# Reshaping a minibinder against YdhR

The binder covered a surface of the putative monooxygenase YdhR made up mainly of two helices and their neighbouring loops, with both nonpolar and charged side chains.

Target sequence: MKTLLQVDFPFDGPFGQEMANAMKDLAESIAKEPGLIWKVWTENPATNEAGGIYLFEDSDSADKYLEMHTARLKSFGVPAVNAKVFKVNEALTKIDHGPV

Starting binder sequence: SETSDEIVAALIDLSEREKDPFYAEPLRELRRQLRRVFRERGRRSPARARRAKRLLRMALFLFRLKRHLVEQGKRDSAYQVIEASVRTLREIR

Here is the predicted structure of the unmutated complex.
């Protein structure tokens, strides 16, 4: 069953284009992550937060990625990672044109 | 909570641990900027000191990202991220 992963963490920057430039290779690597369907990169400079919303083919792929990515974020100095894992209601998401 | 002096020290330490001569030029520039930032620390207003600390945190994040990219074999991208860290330090007034 398709699984949605929500991630956010405290982040001082960079944001916007500077973030995109710095993270291009990481984004390309994430695009190859087993079971990933898509990712939306999220950020909020006003609250000093960054994160991602991910859709995975299944919960096993999401859980494996979350474990690895949390460790990677901590290696970058991110002090704490907030994450939630959800099943997707595909029928409702389809009505609202969500890309599932 | 790290002080600005601690962040400068961490960046110097991380830069010295990178021994691959491929990165020598941007690392030399990084250290030059860190020395400038440290030398000028007493001249900053409280507002400029807060901004300097935020920019130091950005530079440190970028350098840690560089370390990850090196581990992944992404040498050219790691080089570019060092340059981004240098540009971030250059913004510190």
């Amino acid at each position: 069953m398709k699984t949605l992963l929500q991630v956010d963490f405290p982040f001082d920057g960079p944001f916007g284009q500077e973030m995109a430039n710095a993270m291009k290779d990481l984004a390309e690597s994430i695009a190859k992550e087993p079971g990933l369907i898509w990712k939306v990169w999220t950020e909020n400079p006003a609250t000093n937060e960054a994160g991602g919303i991910y859709l995975f083919e299944d919960s096993d792929s999401a859980d494996k990625y979350l474990e690895m990515h949390t460790a990677r974020l901590k290696s970058f100095g991110v002090p704490a990672v907030n994450a939630k894992v959800f099943k997707v209601n595909e029928a409702l998401t389809k009505i609202d044109h969500g890309p599932v | 909570s790290e002080t600005s002096d601690e962040i400068v020290a961490a960046l110097i330490d991380l830069s010295e641990r990178e021994k691959d001569p491929f990165y020598a030029e941007p690392l030399r520039e990084l250290r030059r900027q860190l020395r400038r930032v440290f030398r000028e620390r007493g001249r900053r207003s409280p507002a400029r000191a807060r901004r300097a600390k935020r920019l130091l945190r950005m530079a440190l994040f970028l350098f840690r990202l560089k370390r990850h990219l090196v581990e992944q074999g992404k040498r050219d991208s790691a080089y570019q991220v060092i340059e981004a860290s240098v540009r971030t330090l250059r913004e510190i007034r």

Every structure here was predicted, and every binding outcome was inferred from those structures rather than measured.

The 93-residue helical minibinder met the target chiefly through helix 3, with some contact from helix 4. Each step made one or more replacements in the best design so far.

## Step 1. Phe61Leu

With Phe61Leu, the binder was predicted to hold the target less firmly. Phe61, on helix 3, had rested against the target's Phe11, Pro14, Met23 and Phe76, whereas the variant could not be placed reliably. Leucine probably filled this nonpolar patch less well than the broad ring, and Phe61 stayed.

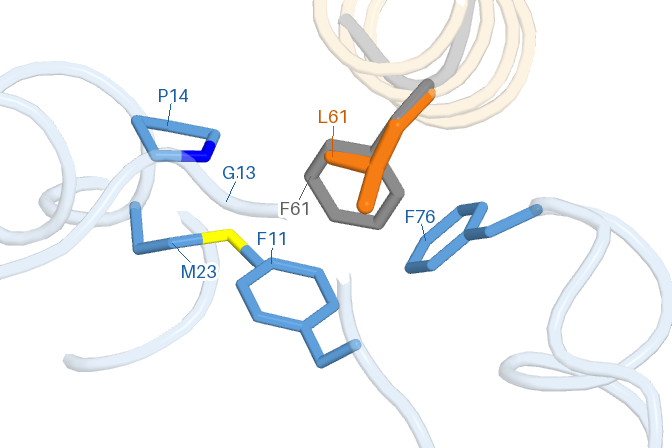
Phe61Leu laid onto the earlier design's pose, with the old side chain gray, the new one orange, and target Phe11, Pro14, Met23 and Phe76 blue. Dashes in these pictures mark polar contacts in a single prediction; the description keeps to bonds found in a majority of the models.

## Step 2. Arg54Met + Leu62Gln

The outcome of Arg54Met + Leu62Gln was a loss of predicted binding, and neither was kept. On helix 3, Arg54 had hydrogen-bonded to target Asn48, and Leu62 had touched target Pro14. Methionine could not donate that bond, and glutamine made a nonpolar contact site polar. Either might have mattered, and the variant's placement was too uncertain to say more.

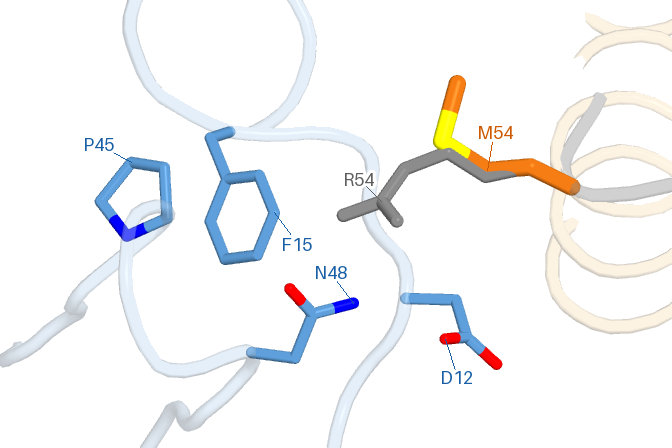
Arg54Met laid onto the earlier design's pose, near target Asp12, Phe15, Pro45 and Asn48.

## Step 3. Arg64Tyr + Glu91Leu

The Arg64Tyr + Glu91Leu variant was predicted to bind far worse and was dropped. Arg64 on helix 3 had leaned on target Phe76, while Glu91 on helix 4 had sat near the like-charged target Glu18. Removing that repulsion might have seemed helpful, but no dependable bound arrangement emerged, and the loss could not be assigned to either replacement.

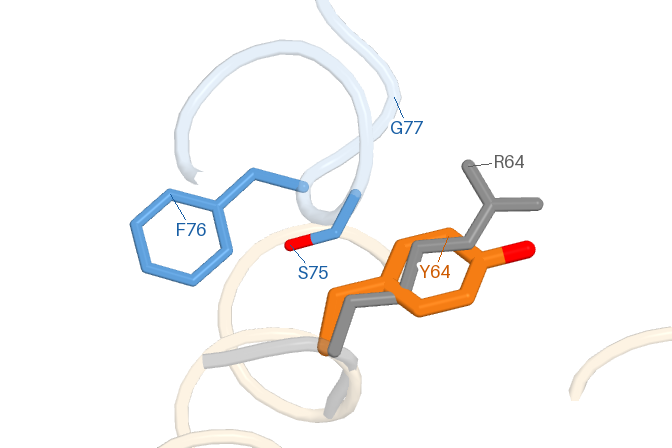
Arg64Tyr beside target Ser75, Phe76 and Gly77.

## Step 4. Met58Lys

Predicted binding by the Met58Lys variant far surpassed that of the best design so far. Met58 on helix 3 had lain against target Asp12, Gly13 and Pro14. Lysine kept the Gly13 and Pro14 contacts and formed a salt bridge with target Glu18, while binder Leu69 came to touch target Asp25. Lysine's hydrocarbon stem apparently stood in for methionine while its charged tip reached the acid. Lys58 was carried forward.

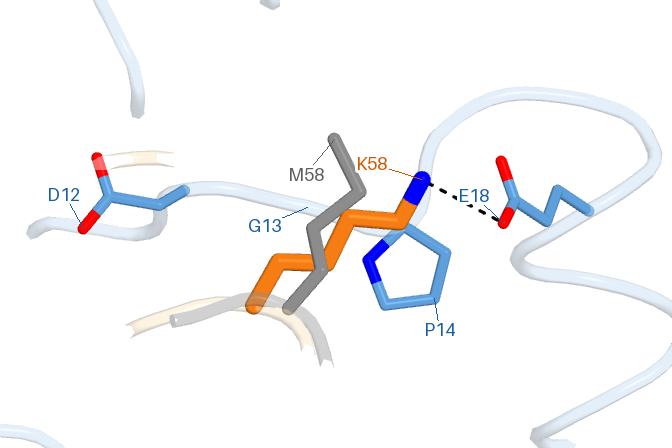
Met58Lys with target Asp12, Gly13, Pro14 and Glu18.

## Step 5. Leu62Asp + Arg64Glu

With Leu62Asp + Arg64Glu, modelled binding suffered badly, and the pair was rejected. Leu62 and Arg64 had met target Pro14 and Phe76, respectively, but the variant's position on the target was uncertain. The new carboxylates were plausibly poor partners for those nonpolar rings, particularly on a surface already bearing acidic residues.

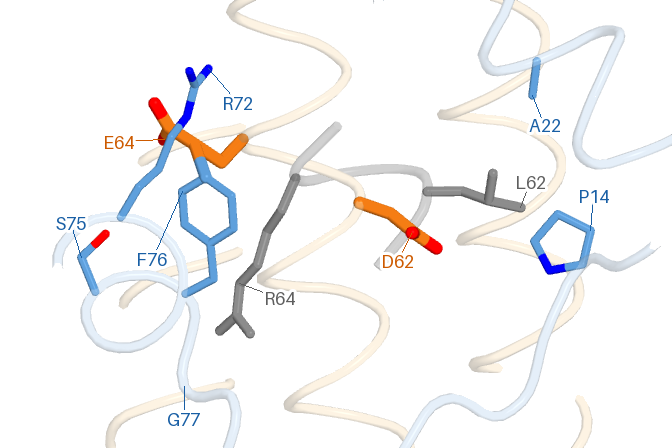
Leu62Asp + Arg64Glu near target Pro14, Ala22, Arg72 and Phe76.

## Step 6. Arg57Leu + Arg67Ser

The computed affinity of the Arg57Leu + Arg67Ser variant came out far behind that of the best design so far. Leu57 still touched target Asp12 but lacked arginine's salt bridge to it. Ser67 lost the hydrogen bond that Arg67 had made to the backbone of target Ser75. Either missing link could have contributed, and both helix 3 arginines stayed.

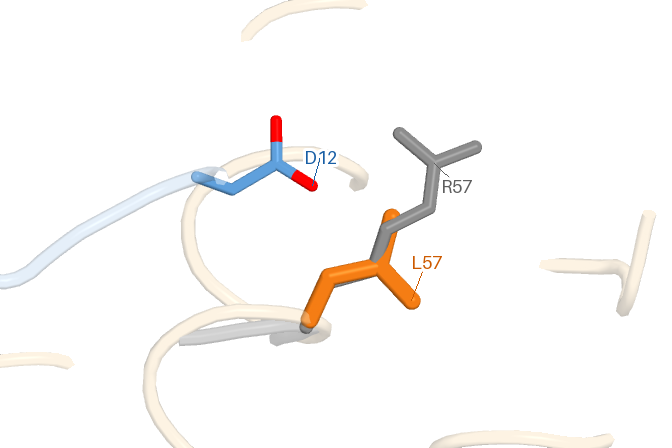
Arg57Leu beside target Asp12.

## Step 7. Arg64Asn + Ile82Leu

With Arg64Asn + Ile82Leu, the binder was predicted to hold the target more firmly. Asn64 preserved the contact with target Phe76 and added a hydrogen bond to its backbone, a task well suited to a short amide. Position 82, on helix 4, had no lasting target contact before or after, although an indirect effect remained possible. Both were carried forward, their separate contributions unknown.

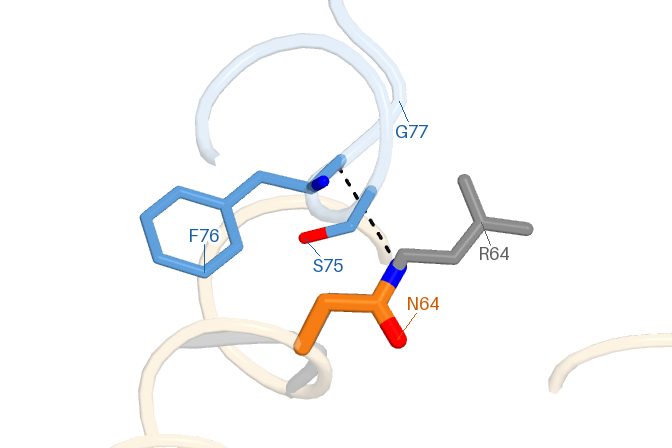
Arg64Asn with target Ser75, Phe76 and Gly77.

## Step 8. Leu62Ala

The outcome of Leu62Ala was a large loss of predicted binding. Leucine had reached target Pro14, but alanine made no consistent contact with the target. The site seemed to need nonpolar bulk, a reading that also fitted the earlier pairs containing glutamine or aspartate here. Leu62 stayed.

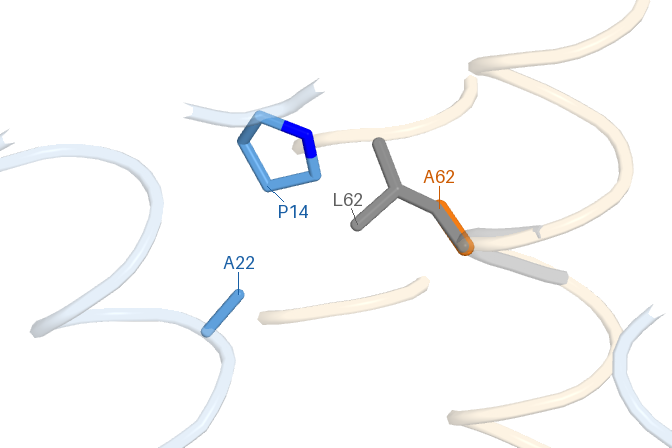
Leu62Ala near target Pro14 and Ala22.

## Step 9. Ser77Gln

The Ser77Gln variant was expected to bind worse and was set aside. Ser77 on helix 4 had hydrogen-bonded to target Asp25. Glutamine merely rested against that residue, and binder Lys74 lost touch with it. The small hydroxyl probably suited the spacing better than the longer amide.

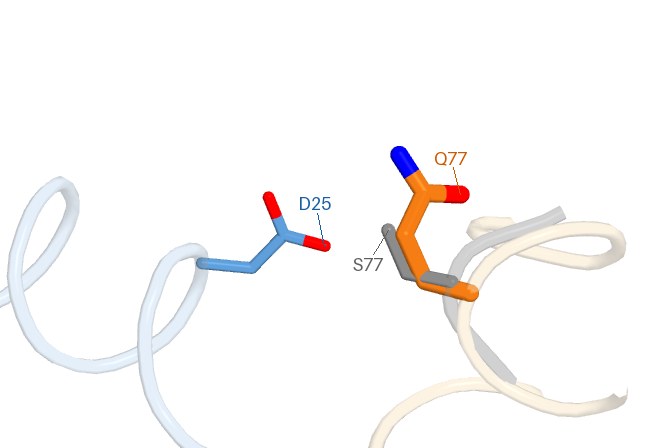
Ser77Gln beside target Asp25.

## Step 10. Lys66Phe + His68Trp

Modelled binding by the Lys66Phe + His68Trp variant surpassed that of the best design so far. On helix 3, His68 had touched only target Phe76, whereas Trp68 also spread over Leu26, Ser29 and Arg72. Position 66 made no stable target contact in either form. Binder Arg54 also gained a salt bridge to target Asp12 and a hydrogen bond to Asn48. The larger ring at 68 was the likelier cause, though this step did not isolate it. Both replacements were carried forward.

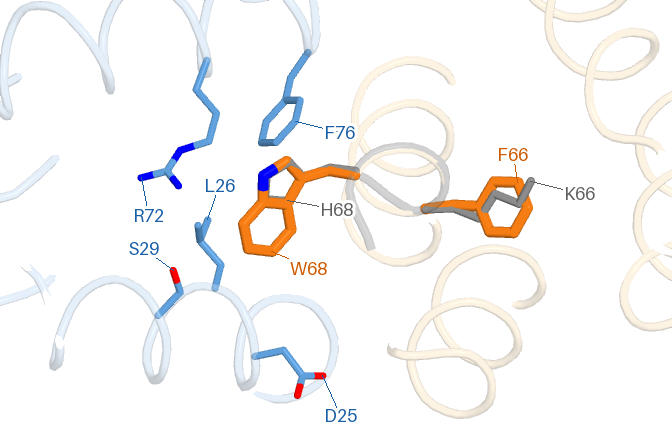
Lys66Phe + His68Trp with target Leu26, Ser29, Arg72 and Phe76.

## Step 11. Asn64Leu

With Asn64Leu, predicted binding was essentially unaffected, so Asn64 stayed. Leucine touched target Phe76 without the backbone hydrogen bond. Binder Arg54 lost its polar links to target Asp12 and Asn48, and binder Phe61 exchanged target Val78 for Pro14. The hydrogen bond acquired in step 7 therefore appeared dispensable.

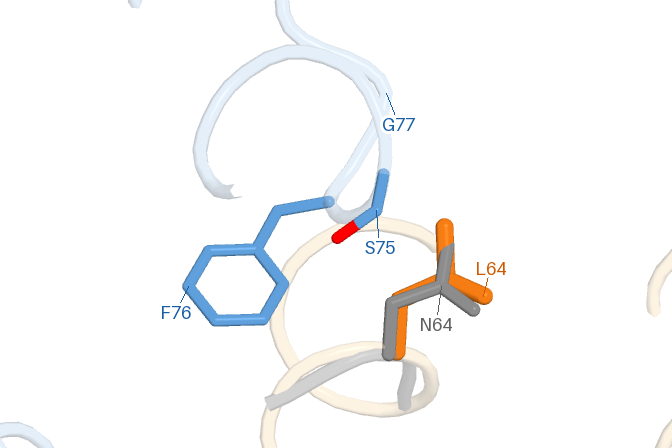
Asn64Leu beside target Ser75, Phe76 and Gly77.

## Step 12. Trp68Ser + Lys74His

The predicted affinity of the Trp68Ser + Lys74His variant came out behind that of the best design so far, and neither was kept. Ser68 still met target Phe76 but no longer reached Leu26, Ser29 or Arg72. His74, in a binder loop, touched target Asp25 as lysine had. The missing indole ring thus seemed the more probable cause.

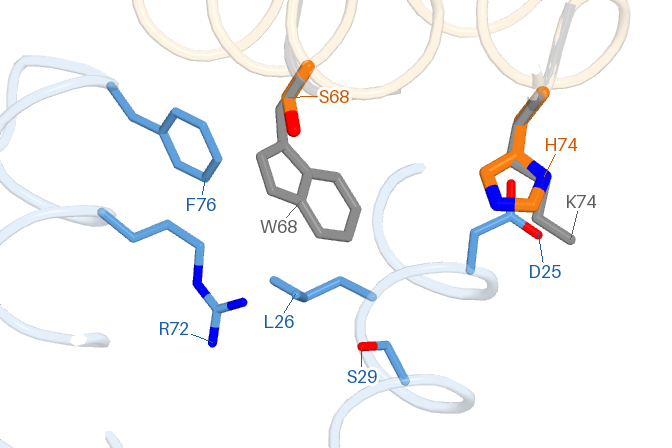
Trp68Ser + Lys74His with target Asp25, Leu26, Ser29, Arg72 and Phe76.

## Step 13. Leu65Trp

With Leu65Trp, the binder was predicted to hold the target far less firmly. Leu65 on helix 3 had met target Ala22 and Phe76. Tryptophan added target Met23 and Leu26 and a hydrogen bond to the Ala22 backbone, but binder Trp68 lost target Leu26, Ser29 and Arg72. The two large rings, one helical turn apart, apparently competed for space. Leu65 stayed.

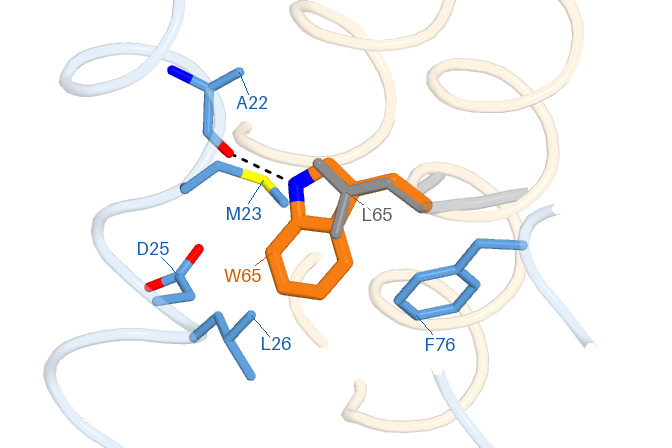
Leu65Trp among target Ala22, Met23, Leu26 and Phe76.

## Step 14. Arg54Gln + Leu69Tyr

The outcome of Arg54Gln + Leu69Tyr was no real change in computed binding, and neither was adopted. Gln54 remained against target Asp12 but lost the salt bridge, along with the hydrogen bond to target Asn48. Tyr69 on helix 3 kept leucine's contact with target Asp25, added Leu26, and hydrogen-bonded to the backbone of Ala22 and Leu26. Gains and losses might have cancelled, or each might have been small.

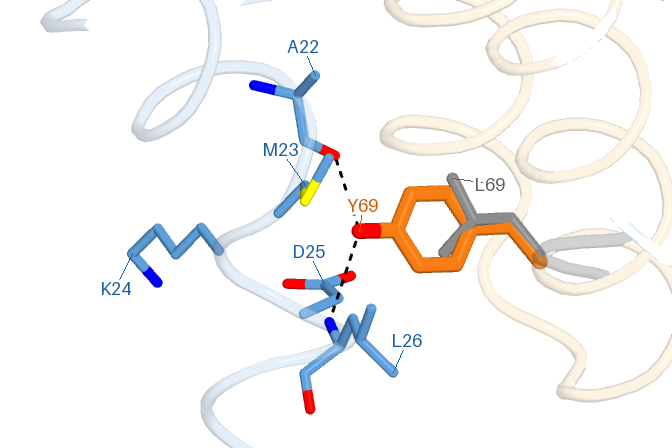
Leu69Tyr near target Ala22, Asp25 and Leu26.

## Step 15. Leu69Arg

The Leu69Arg variant was predicted to bind far worse and was dropped. Arginine kept the contact with target Asp25 and added a salt bridge to it. Elsewhere, binder Arg54 lost its salt bridge to target Asp12, and binder Val81 parted from target Ala22. These shifts did not clearly explain so large a loss, but pairing opposite charges evidently did not guarantee a gain.

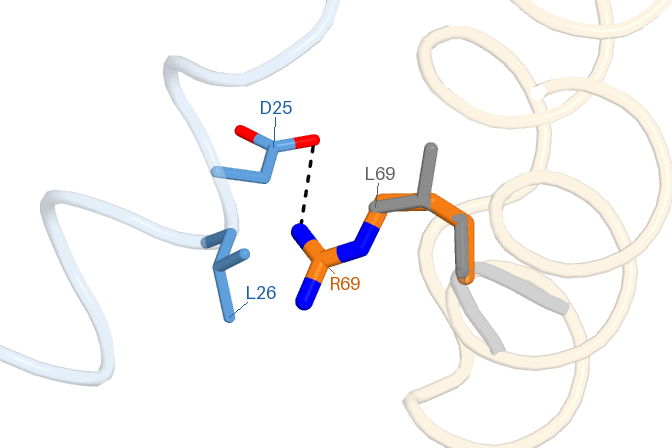
Leu69Arg beside target Asp25 and Leu26.

## Step 16. Asp13Glu + Ala24Arg

Predicted binding by the Asp13Glu + Ala24Arg variant resembled that of the best design so far. These positions, on binder helices 1 and 2, had no persistent target contact before or after, which probably explained the result. Neither replacement was kept.

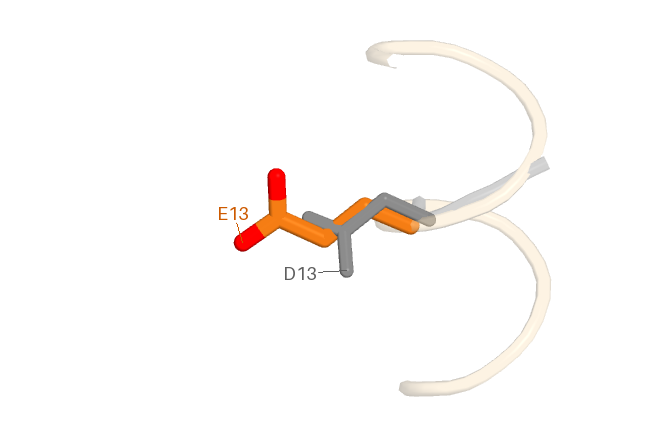
Binder replacement Asp13Glu, with no target residue near enough to be drawn.

## Step 17. Asn64His

With Asn64His, modelled binding was about the same, and Asn64 stayed. Like leucine in step 11, histidine rested on target Phe76 without bonding to its backbone, while binder Phe61 gained contact with target Pro14. Again, the bond seemed optional.

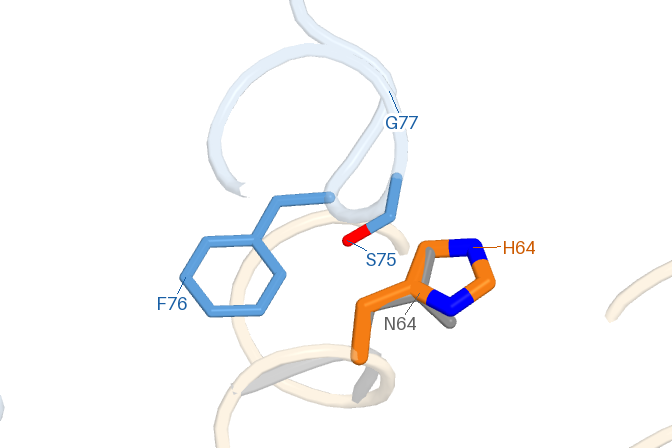
Asn64His with target Ser75, Phe76 and Gly77.

## Step 18. Trp68Lys

The computed affinity of the Trp68Lys variant came out far behind that of the best design so far. Lysine only grazed target Phe76 and lost Leu26, Ser29 and Arg72. New contacts from binder Phe61 to target Pro14 and binder Leu65 to target Met23 did not compensate. This single replacement supported the inference that the site favored a broad ring, and Trp68 stayed.

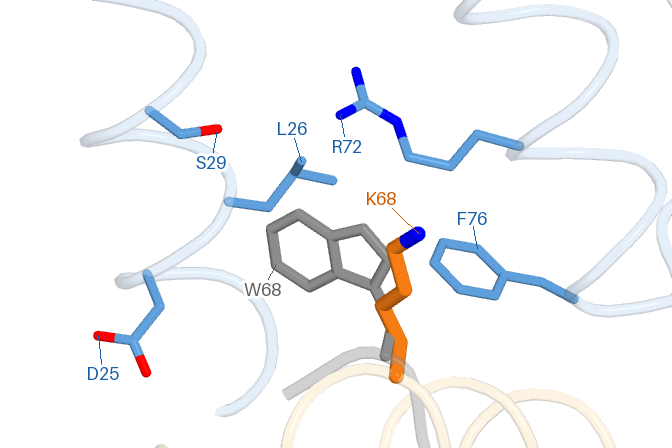
Trp68Lys near target Leu26, Ser29, Arg72 and Phe76.

## Step 19. Phe38Lys + Asn64Leu

With Phe38Lys + Asn64Leu, the binder was predicted to hold the target about as firmly, and neither was adopted. Position 38 on helix 2 made no sustained target contact in either form. Leu64 again touched target Phe76 without the hydrogen bond, in agreement with step 11.

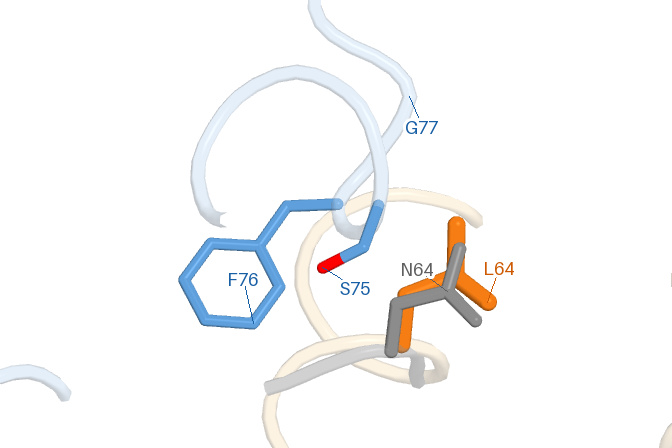
Asn64Leu next to target Ser75, Phe76 and Gly77.

## The resulting design

The best design overall came from step 10 and carried Met58Lys + Arg64Asn + Lys66Phe + His68Trp + Ile82Leu. It was predicted to bind far better than the start, and its interface was modelled with confidence.

Final binder sequence: SETSDEIVAALIDLSEREKDPFYAEPLRELRRQLRRVFRERGRRSPARARRAKRLLRKALFLFNLFRWLVEQGKRDSAYQVLEASVRTLREIR

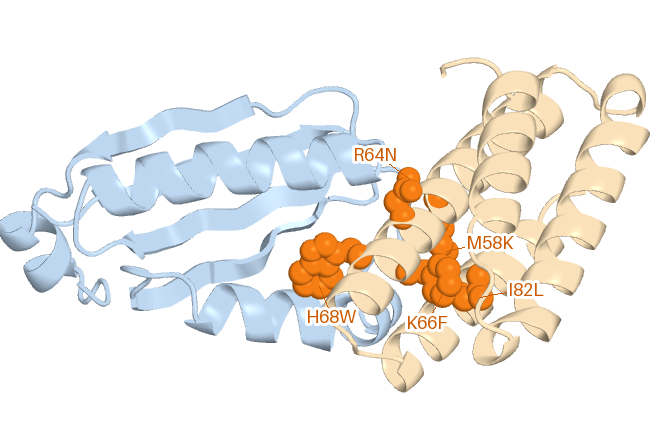
The whole final complex, with the target pale blue, the binder pale orange and the side chains that differ from the start as orange spheres.

## What YdhR wanted from a binder

The predictions favored a nonpolar core on binder helix 3: Phe61 against target Phe11, Met23, Phe76 and Val78, Leu62 against Pro14, Leu65 against Ala22 and Phe76, and Trp68 across Leu26, Ser29, Arg72 and Phe76.

Around that core, they favored well-placed partners for the target's acids. The clearest were binder Lys58 for target Glu18 and the small hydroxyl of binder Ser77 for target Asp25. Binder Arg54 and Arg57 paired with target Asp12, though neither was tested alone. Binder position 64 accepted asparagine, leucine or histidine.

The predictions argued against shrinking binder positions 61, 62 or 68, crowding Trp68 with tryptophan at 65, placing acids at 62 and 64 together, and putting arginine at 69. They tended to favor added contacts only when the surrounding interface stayed largely intact.